Student: The target is pyridoxamine 5'-phosphate oxidase from Actinomycetes.

Target sequence: MTVALPDVARKLIDNPTYAVLTTINEDGSPQSTVIWVKRDGDDVLFSTTRGRVKTRNMEREPRVSICGYDPAQPYSYFTVQGTVALSDDPDDLISELSFKYANEPWTADAPGTVRVVCRLTPTHVITR

Starting minibinder: GQEELLELMDEKQEELMELMEKLAAAGGDLDKADRELNDLRNILFDALRENGLSSREDRQAVVDLVERSREAFREKGAEAVFRILFI

Co-folded model of the target and the binder:
Amino acid sequence: MTVALPDVARKLIDNPTYAVLTTINEDGSPQSTVIWVKRDGDDVLFSTTRGRVKTRNMEREPRVSICGYDPAQPYSYFTVQGTVALSDDPDDLISELSFKYANEPWTADAPGTVRVVCRLTPTHVITR
Amino acid sequence: GQEELLELMDEKQEELMELMEKLAAAGGDLDKADRELNDLRNILFDALRENGLSSREDRQAVVDLVERSREAFREKGAEAVFRILFI
């Protein structure tokens, strides 16, 4: 059953809060990586690329966890668990995230990079 | 190609994080940062070699990544390199 994001999580995700994504490796061990996030209603969006381990992990095992906190108020944090759906990126999500986090266009991808939109639908949310 | 390089970067995540620590410690010392970025090239060339990816295209992808990282460090420091490598 999907759940709504509480106000604390909405506020943290709407700010340029760095987040940690945890995906599940083929051997069942966790892999944690830093990501940029934004909100679309109650869903959490982030960008990845083909070739990265996290992308293959999510293709195989869509259950993931995202955790973030405010460094200025570290007791304010969220953990969102849910399932991720991967889709094409017609709107260039990484550029939108670049403006959110760094106030500049995204120019870091090499030719041949294929960006993928990750949409996490929350099933369990913990906030403080 | 690029997908293969990204996979190798994930496989070398520990080495790349150690490099990021050294780049952050370099601060504004551009000569020190340049030496660390040469190490980035060596890490990725070794990863290519270890995985049998020695084509001109594969090596050029590493060269291009290192040059983008060098430019990013010069303009915006270690955080910009982190974005190139991990975001």

All structures and changes in binding here are computed predictions, with no measurement to confirm them.

The first round changes the binder's Leu6 to Arg, Glu7 to Ala, Phe82 to Gly and Arg83 to Lys. Is it a worse binder than the start?

Tutor: Yes, it is predicted to bind far worse, so the starting design remains the current lead. No reliable bound arrangement emerges. Arg6 may be repelled by target Arg52, which the leucine rests against, and Ala7 cannot keep the salt bridge to target Arg56. Gly82 also gives up the ring that meets target Val34, but no single mutation can be blamed.

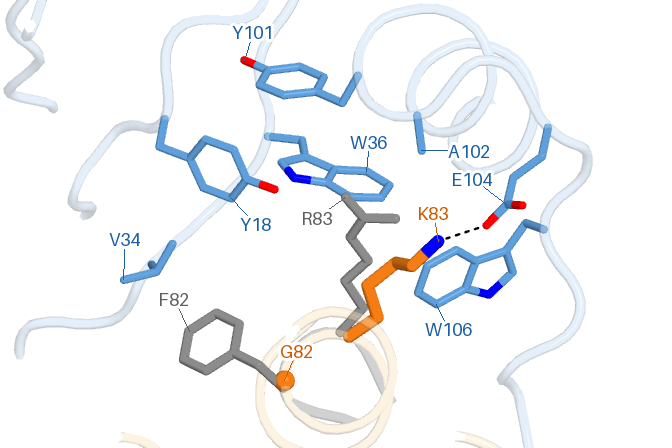
Arg83 to Lys and Phe82 to Gly, with old side chains in gray, new ones in orange, and target residues including Val34, Trp36 and Trp106 in blue. Dashes in these pictures mark polar contacts in a single prediction; the text goes by what most predictions agree on, which may be fewer bonds.

Student: Does Ile87 to Phe compromise recognition of the target?

Tutor: No, predicted recognition improves, and this becomes the current lead. At the binder's tail, both residues lie against target Trp36 and Trp106 and form a backbone hydrogen bond to Arg115. The ring meets target Val34 where isoleucine meets Ile35. A broad aromatic face probably fills this tryptophan-lined patch better.

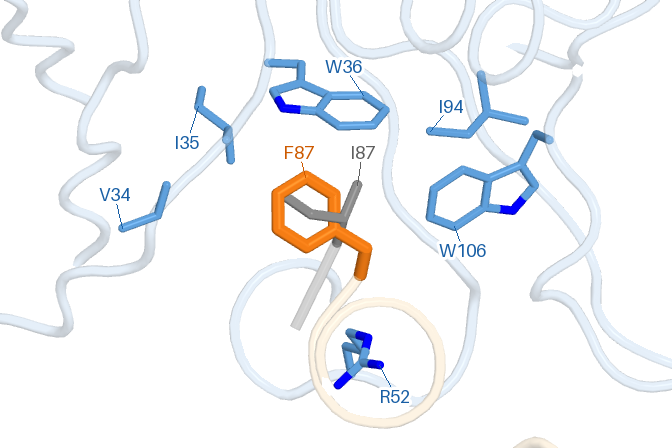
Ile87 to Phe, with target Val34, Ile35, Trp36 and Trp106.

Student: Is binding preserved, improved or reduced following Leu6 to Glu, Glu7 to Asp, Asp10 to Leu and Phe86 to His?

Tutor: Greatly reduced in the prediction, with no convincing placement on the target. In the current lead, Asp10 on the first helix forms a salt bridge with target Arg52 and a hydrogen bond to the backbone of target Val53. Leucine's side chain can do neither, which may contribute.

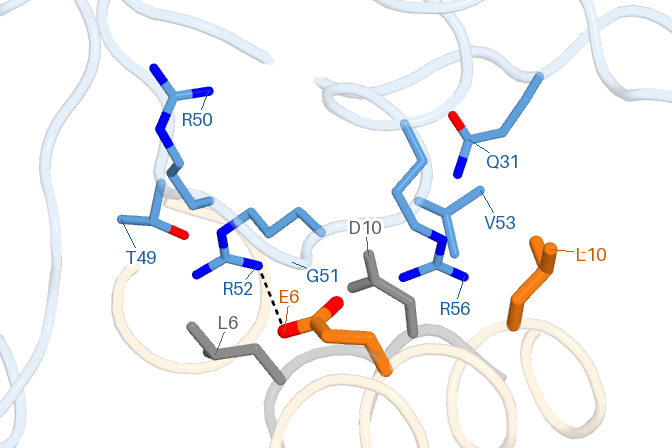
Asp10 to Leu and Leu6 to Glu, with target Arg52, Val53 and Arg56.

Student: Do Glu3 to Arg, Asp10 to Lys, Arg83 to Val and Phe87 to Leu make a worse binder than the current lead?

Tutor: Yes, it is expected to bind much worse, and its position on the target is uncertain. Acids beside target Arg50 and Arg52 turn positive, which plausibly causes repulsion. Meanwhile, the side chains covering target Trp36 and Trp106 shrink.

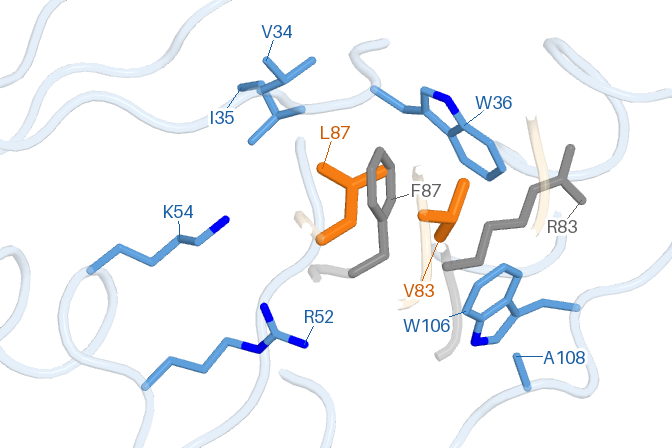
Phe87 to Leu and Arg83 to Val, with target Val34, Trp36 and Trp106.

Student: Do Gln2 to Gly, Glu7 to Asp, Phe86 to Leu and Phe87 to Met compromise recognition?

Tutor: Yes, modelled recognition suffers severely, leaving no trustworthy complex to inspect. Met87 lacks the ring that lies against the target tryptophans, Asp7 may be too short for target Arg56, and Gly2 has no side chain to offer target Gly112. Their effects cannot be separated.

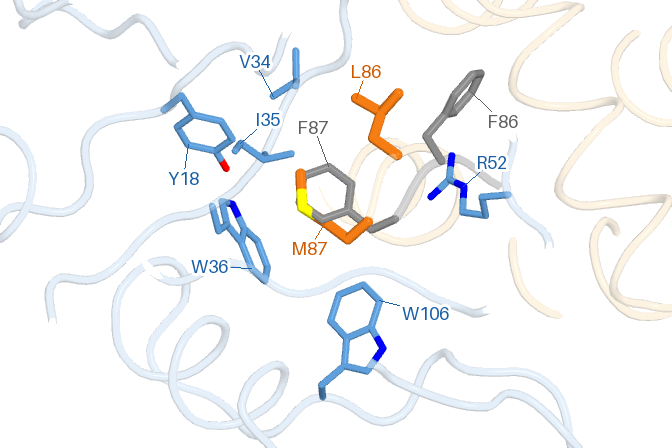
Phe87 to Met and Phe86 to Leu, with target Trp36, Arg52 and Trp106.

Student: Is binding preserved, improved or reduced following Leu85 to Tyr?

Tutor: Reduced, by prediction, so leucine stays. This fourth-helix position forms a backbone hydrogen bond to target Arg52 with either side chain, and binder Leu6 even gains a contact with target Gly51. The contacts do not explain the decline.

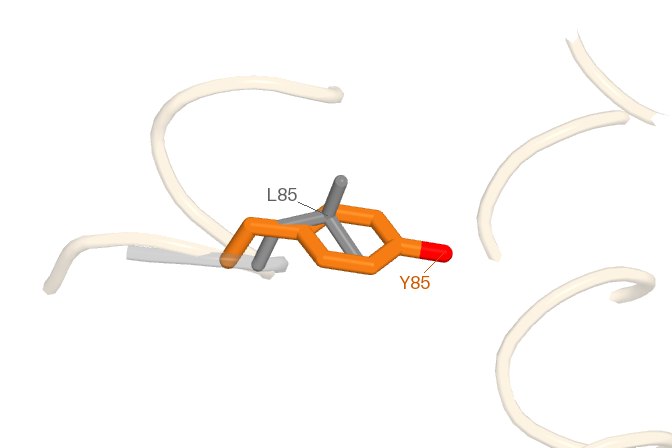
Leu85 to Tyr, with no target residue near enough to draw.

Student: Is the binder worse after Gln2 to Trp?

Tutor: Yes, it is computed to bind worse. Gln2, at the start of the first helix, sits against target Gly112. Tryptophan instead contacts target Ala110 and hydrogen bonds to Thr113. The bulky ring may fit this loop less comfortably despite its new bond.

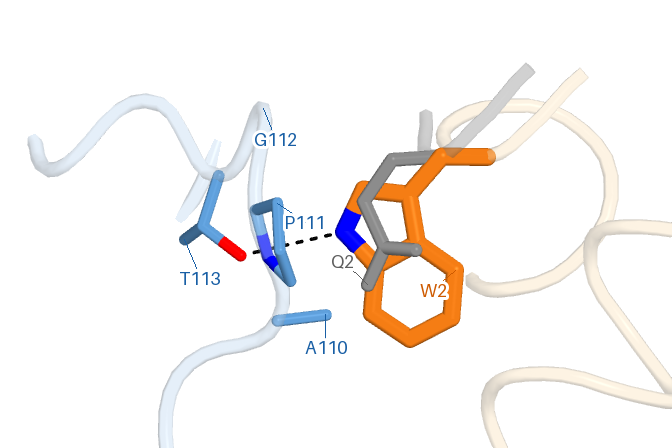
Gln2 to Trp, with target Ala110, Pro111, Gly112 and Thr113.

Student: Do Gln2 to Lys, Glu3 to Arg, Glu7 to Ala and Asp10 to Gln compromise recognition?

Tutor: Yes, predicted recognition falls sharply, and no clear binding mode appears. The acids that pair with target Arg52 and Arg56 are gone, while the helix gains positive charges. That probably suits this arginine-rich surface poorly.

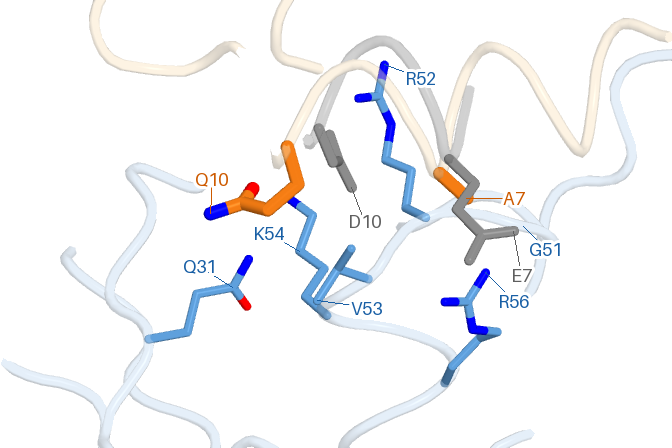
Asp10 to Gln and Glu7 to Ala, with target Arg52, Val53 and Arg56.

Student: Following Glu3 to Asp, Leu6 to Ala, Arg41 to Gln and Lys76 to His, is binding preserved, improved or reduced?

Tutor: Strongly reduced in the calculation, without a dependable structure of the complex. Ala6 offers target Arg52 less surface than leucine, and a mostly neutral His76 is unlikely to keep the salt bridge to target Glu104. Asp3 shortens the side chain beside target Arg50, while binder Arg41 has no persistent target contact to lose. The cause remains open.

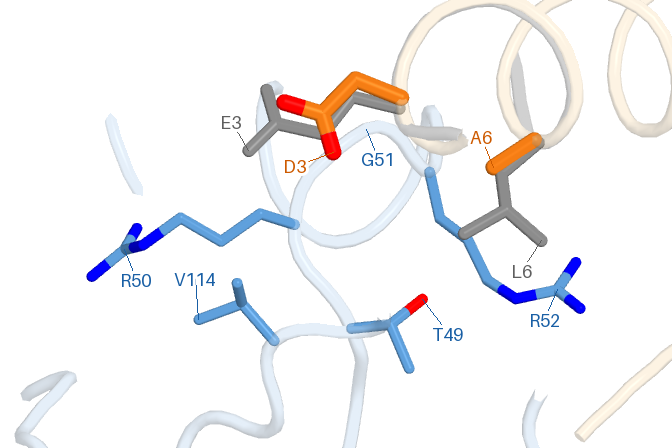
Leu6 to Ala and Glu3 to Asp, with target Arg50, Gly51 and Arg52.

Student: Is it a worse binder after Gln2 to Tyr, Glu7 to Ser, Arg83 to His and Ile84 to Leu?

Tutor: Yes, predicted binding is weaker. Ser7 has a hydrogen bond to target Arg56 in place of a salt bridge. His83 keeps the contacts with target Trp36 and Trp106 but loses the bridge to Glu104. Tyr2 shifts from target Gly112 to Ala110, and Leu84 still meets target Ala108. The lost charge pairs may matter, but this round does not isolate them.

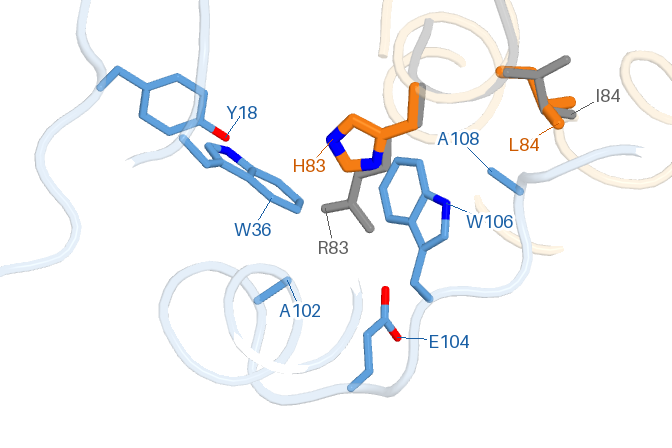
Arg83 to His and Ile84 to Leu, with target Trp36, Glu104, Trp106 and Ala108.

Student: Does Arg83 to Glu alone compromise recognition?

Tutor: Yes, recognition is predicted to decline. From the fourth helix, arginine spans target Trp36 and Trp106 and pairs with Glu104, whereas glutamate keeps only Trp106. Lost packing and a like charge near target Glu104 are plausible reasons, and a new contact between binder Leu6 and target Gly51 does not compensate.

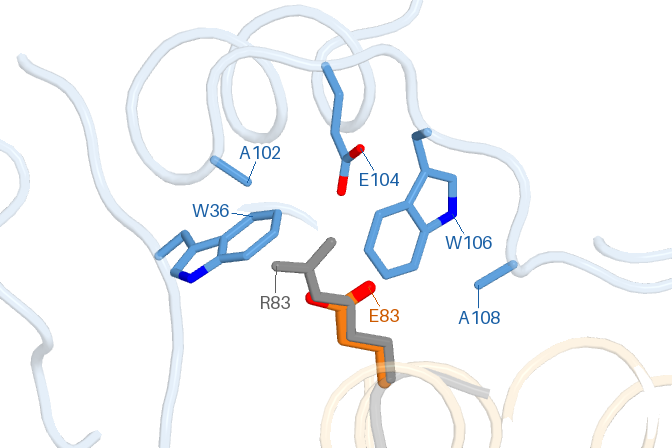
Arg83 to Glu, with target Trp36, Glu104 and Trp106.

Student: Is binding preserved, improved or reduced following Leu6 to Tyr?

Tutor: Improved in the prediction, so Tyr6 joins Phe87 in the current lead. Leucine contacts only target Arg52. Tyrosine keeps that contact, reaches target Thr49, Gly51 and Thr113, and hydrogen bonds to Thr113. Binder Gln2 also picks up target Ala110. A ring with a polar tip seems well suited to bridging these target loops.

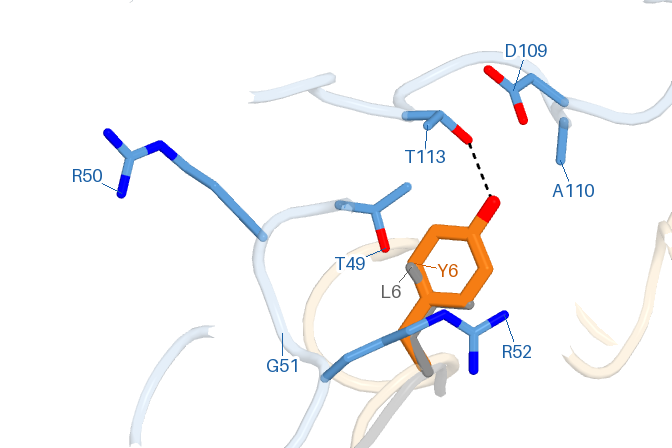
Leu6 to Tyr, with target Thr49, Gly51, Arg52 and Thr113.

Student: Do Gln2 to Leu, Tyr6 to Thr, Glu7 to Leu and Arg68 to Ser make it a worse binder?

Tutor: Yes, modelled binding is far worse, and the binder cannot be placed reliably. Threonine is probably too short to bridge the loops, and Leu7 cannot form a salt bridge with target Arg56. Arg68, on the binder's third helix, hydrogen bonds to the target backbone at Thr107, Ala108 and Asp109, a reach serine is unlikely to match.

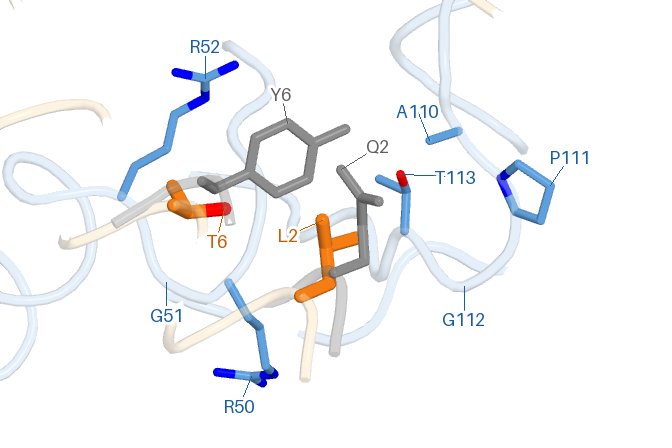
Tyr6 to Thr and Gln2 to Leu, with target Arg52, Ala110, Gly112 and Thr113.

Student: Do Gln2 to Ile, Glu7 to Arg, Glu75 to Arg and Arg83 to Phe compromise recognition?

Tutor: No, computed recognition improves, and all four enter the current lead. Phe83 loses the salt bridge to target Glu104 but stays against Trp36 and Trp106, which may favor an aromatic partner. Ile2 retains target Ala110 and Gly112. Arg7 trades its salt bridge for a like charge near target Arg56, yet still lies against it and gains a hydrogen bond between its own backbone and that of target Gly51. Position 75 has no lasting target contact either way. No mutation earns sole credit, but those salt bridges are dispensable in this combination.

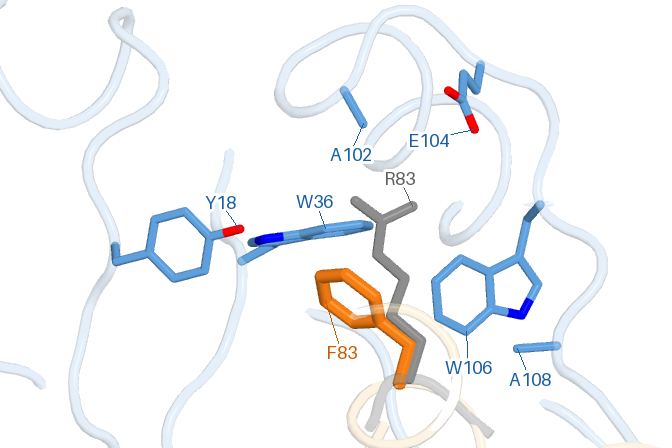
Arg83 to Phe, with target Trp36, Glu104 and Trp106.

Student: Is binding preserved, improved or reduced following Phe86 to Asp?

Tutor: Greatly reduced, according to the prediction. Phe86 only grazes target Arg52 and Lys54, and aspartate still brushes Arg52, so direct contacts explain little. Elsewhere, binder Arg68 loses its bond to the backbone of target Thr107. The ring may support the fourth helix or its placement.

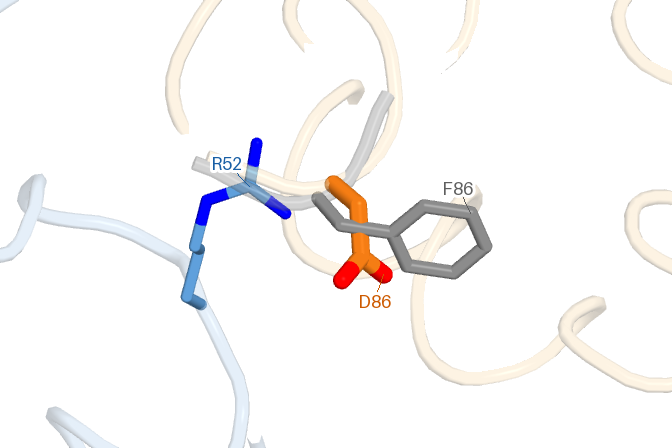
Phe86 to Asp, with target Arg52.

Student: Is the binder worse after Glu3 to Asp, Tyr6 to Leu, Arg7 to Ala and Phe87 to Ile?

Tutor: Yes, it is expected to bind far worse. Asp3 gains a salt bridge to target Arg50, and binder Phe83 reaches target Ala102. However, Leu6 keeps only target Arg52, Ala7 merely skims the surface, and Ile87 lacks the ring's current contacts with target Val34 and Ile35. Binder Arg68 also loses its bonds to target Thr107 and Asp109. Together, the losses apparently outweigh the gains.

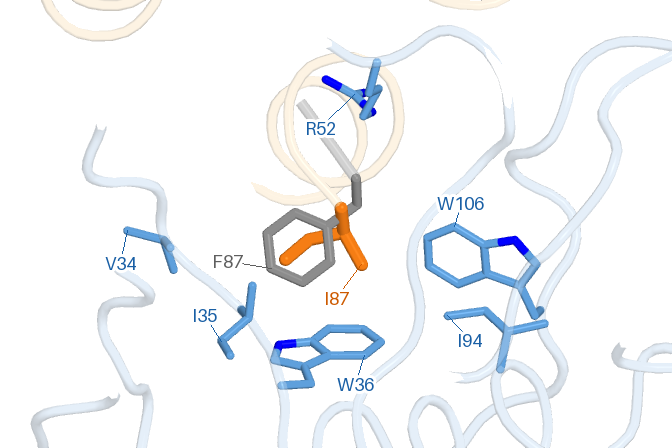
Phe87 to Ile, with target Val34, Ile35, Trp36 and Trp106.

Student: Does Phe86 to Asn compromise recognition?

Tutor: Yes, predicted recognition weakens, though less than with aspartate. The faint contacts with target Arg52 and Lys54 remain, but binder Arg68 loses its bonds to target Thr107 and Asp109, and binder Phe87 leaves target Val34. Since a neutral replacement also hurts, charge alone is an unlikely explanation, which fits a supporting role for the ring.

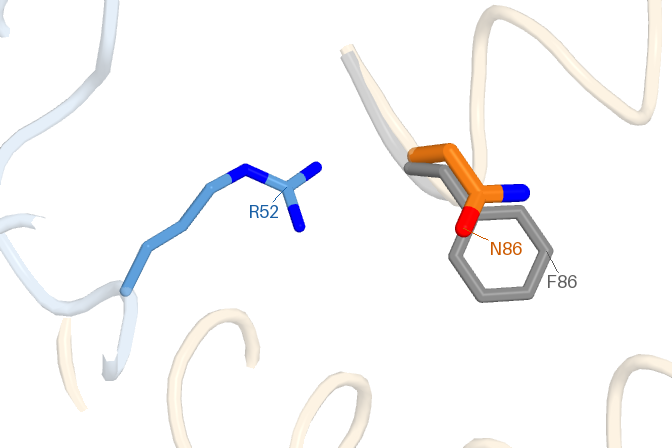
Phe86 to Asn, with target Arg52.

Student: Is binding preserved, improved or reduced following Leu85 to Ile?

Tutor: Preserved, at about the same predicted level, and the current lead keeps leucine. The backbone hydrogen bond to target Arg52 persists. The position seems to accept a similar aliphatic side chain more readily than the larger tyrosine.

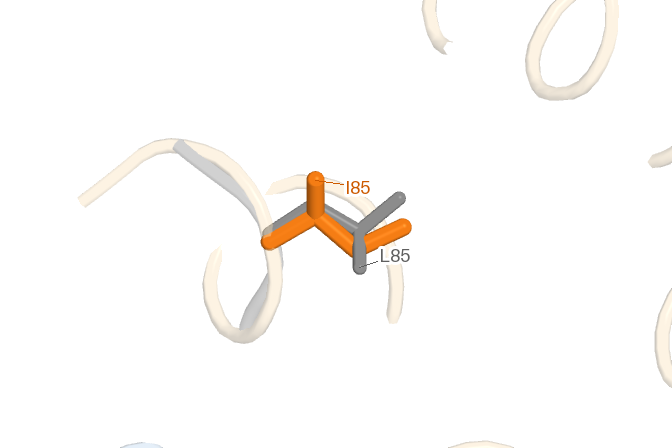
Leu85 to Ile, with no target residue close enough to show.

Student: Is it a worse binder after Ile2 to Asn?

Tutor: Yes, it is modelled to bind worse, so isoleucine stays. Asparagine gives up the packing against target Ala110 and Gly112 for a hydrogen bond to the Pro111 backbone, and binder Arg68 loses its bond to target Thr107. As with tryptophan here, a new hydrogen bond appears not to repay a poorer fit against the loop.

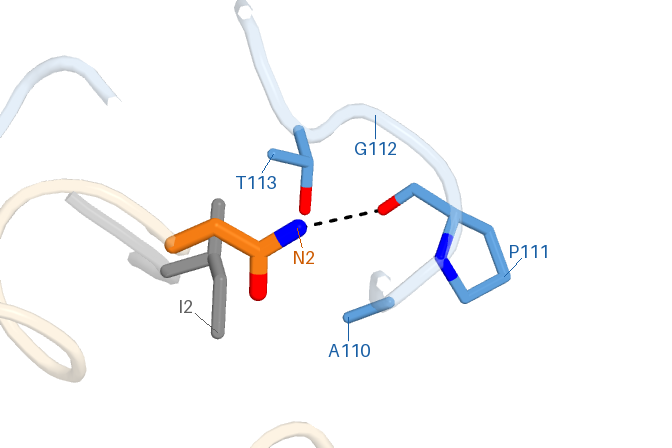
Ile2 to Asn, with target Ala110, Pro111 and Gly112.

Student: Which design is best overall?

Tutor: The one carrying Gln2 to Ile, Leu6 to Tyr, Glu7 to Arg, Glu75 to Arg, Arg83 to Phe and Ile87 to Phe. It is predicted to bind far better than the start, with a confidently modelled interface.

Final sequence: GIEELYRLMDEKQEELMELMEKLAAAGGDLDKADRELNDLRNILFDALRENGLSSREDRQAVVDLVERSREAFRRKGAEAVFFILFF

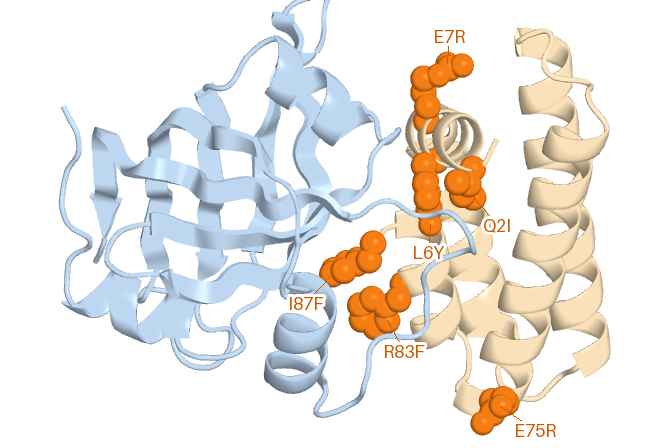
The whole final complex, with the target in pale blue, the binder in pale orange and the side chains that differ from the start as orange spheres.

Student: What does this target want from a binder?

Tutor: The predictions favor aromatic side chains at binder positions 6 and 87, each supported by a single mutation. Tyr6 bridges the target loops bearing Arg52 and Thr113, while Phe87 covers target Val34, Ile35, Trp36 and Trp106. Phe83 shares those tryptophans and Ile2 fits against target Ala110 and Gly112, though both come from a combined round.

Around them, the favored design keeps Asp10 paired with target Arg52, Lys76 paired with target Glu104, and Arg68 bonded to the target backbone from Thr107 to Asp109. Binder Glu3 and Ile84 rest against target Arg50 and Ala108, respectively. None of these is tested alone, and position 7 need not be acidic.

The predictions also favor keeping Phe86, despite its slight contact, and leucine or isoleucine at 85. They argue against glutamate at 83, small polar residues at 86, tryptophan or asparagine at 2, and combinations that remove Asp10 or shrink the side chains at 6 and 87.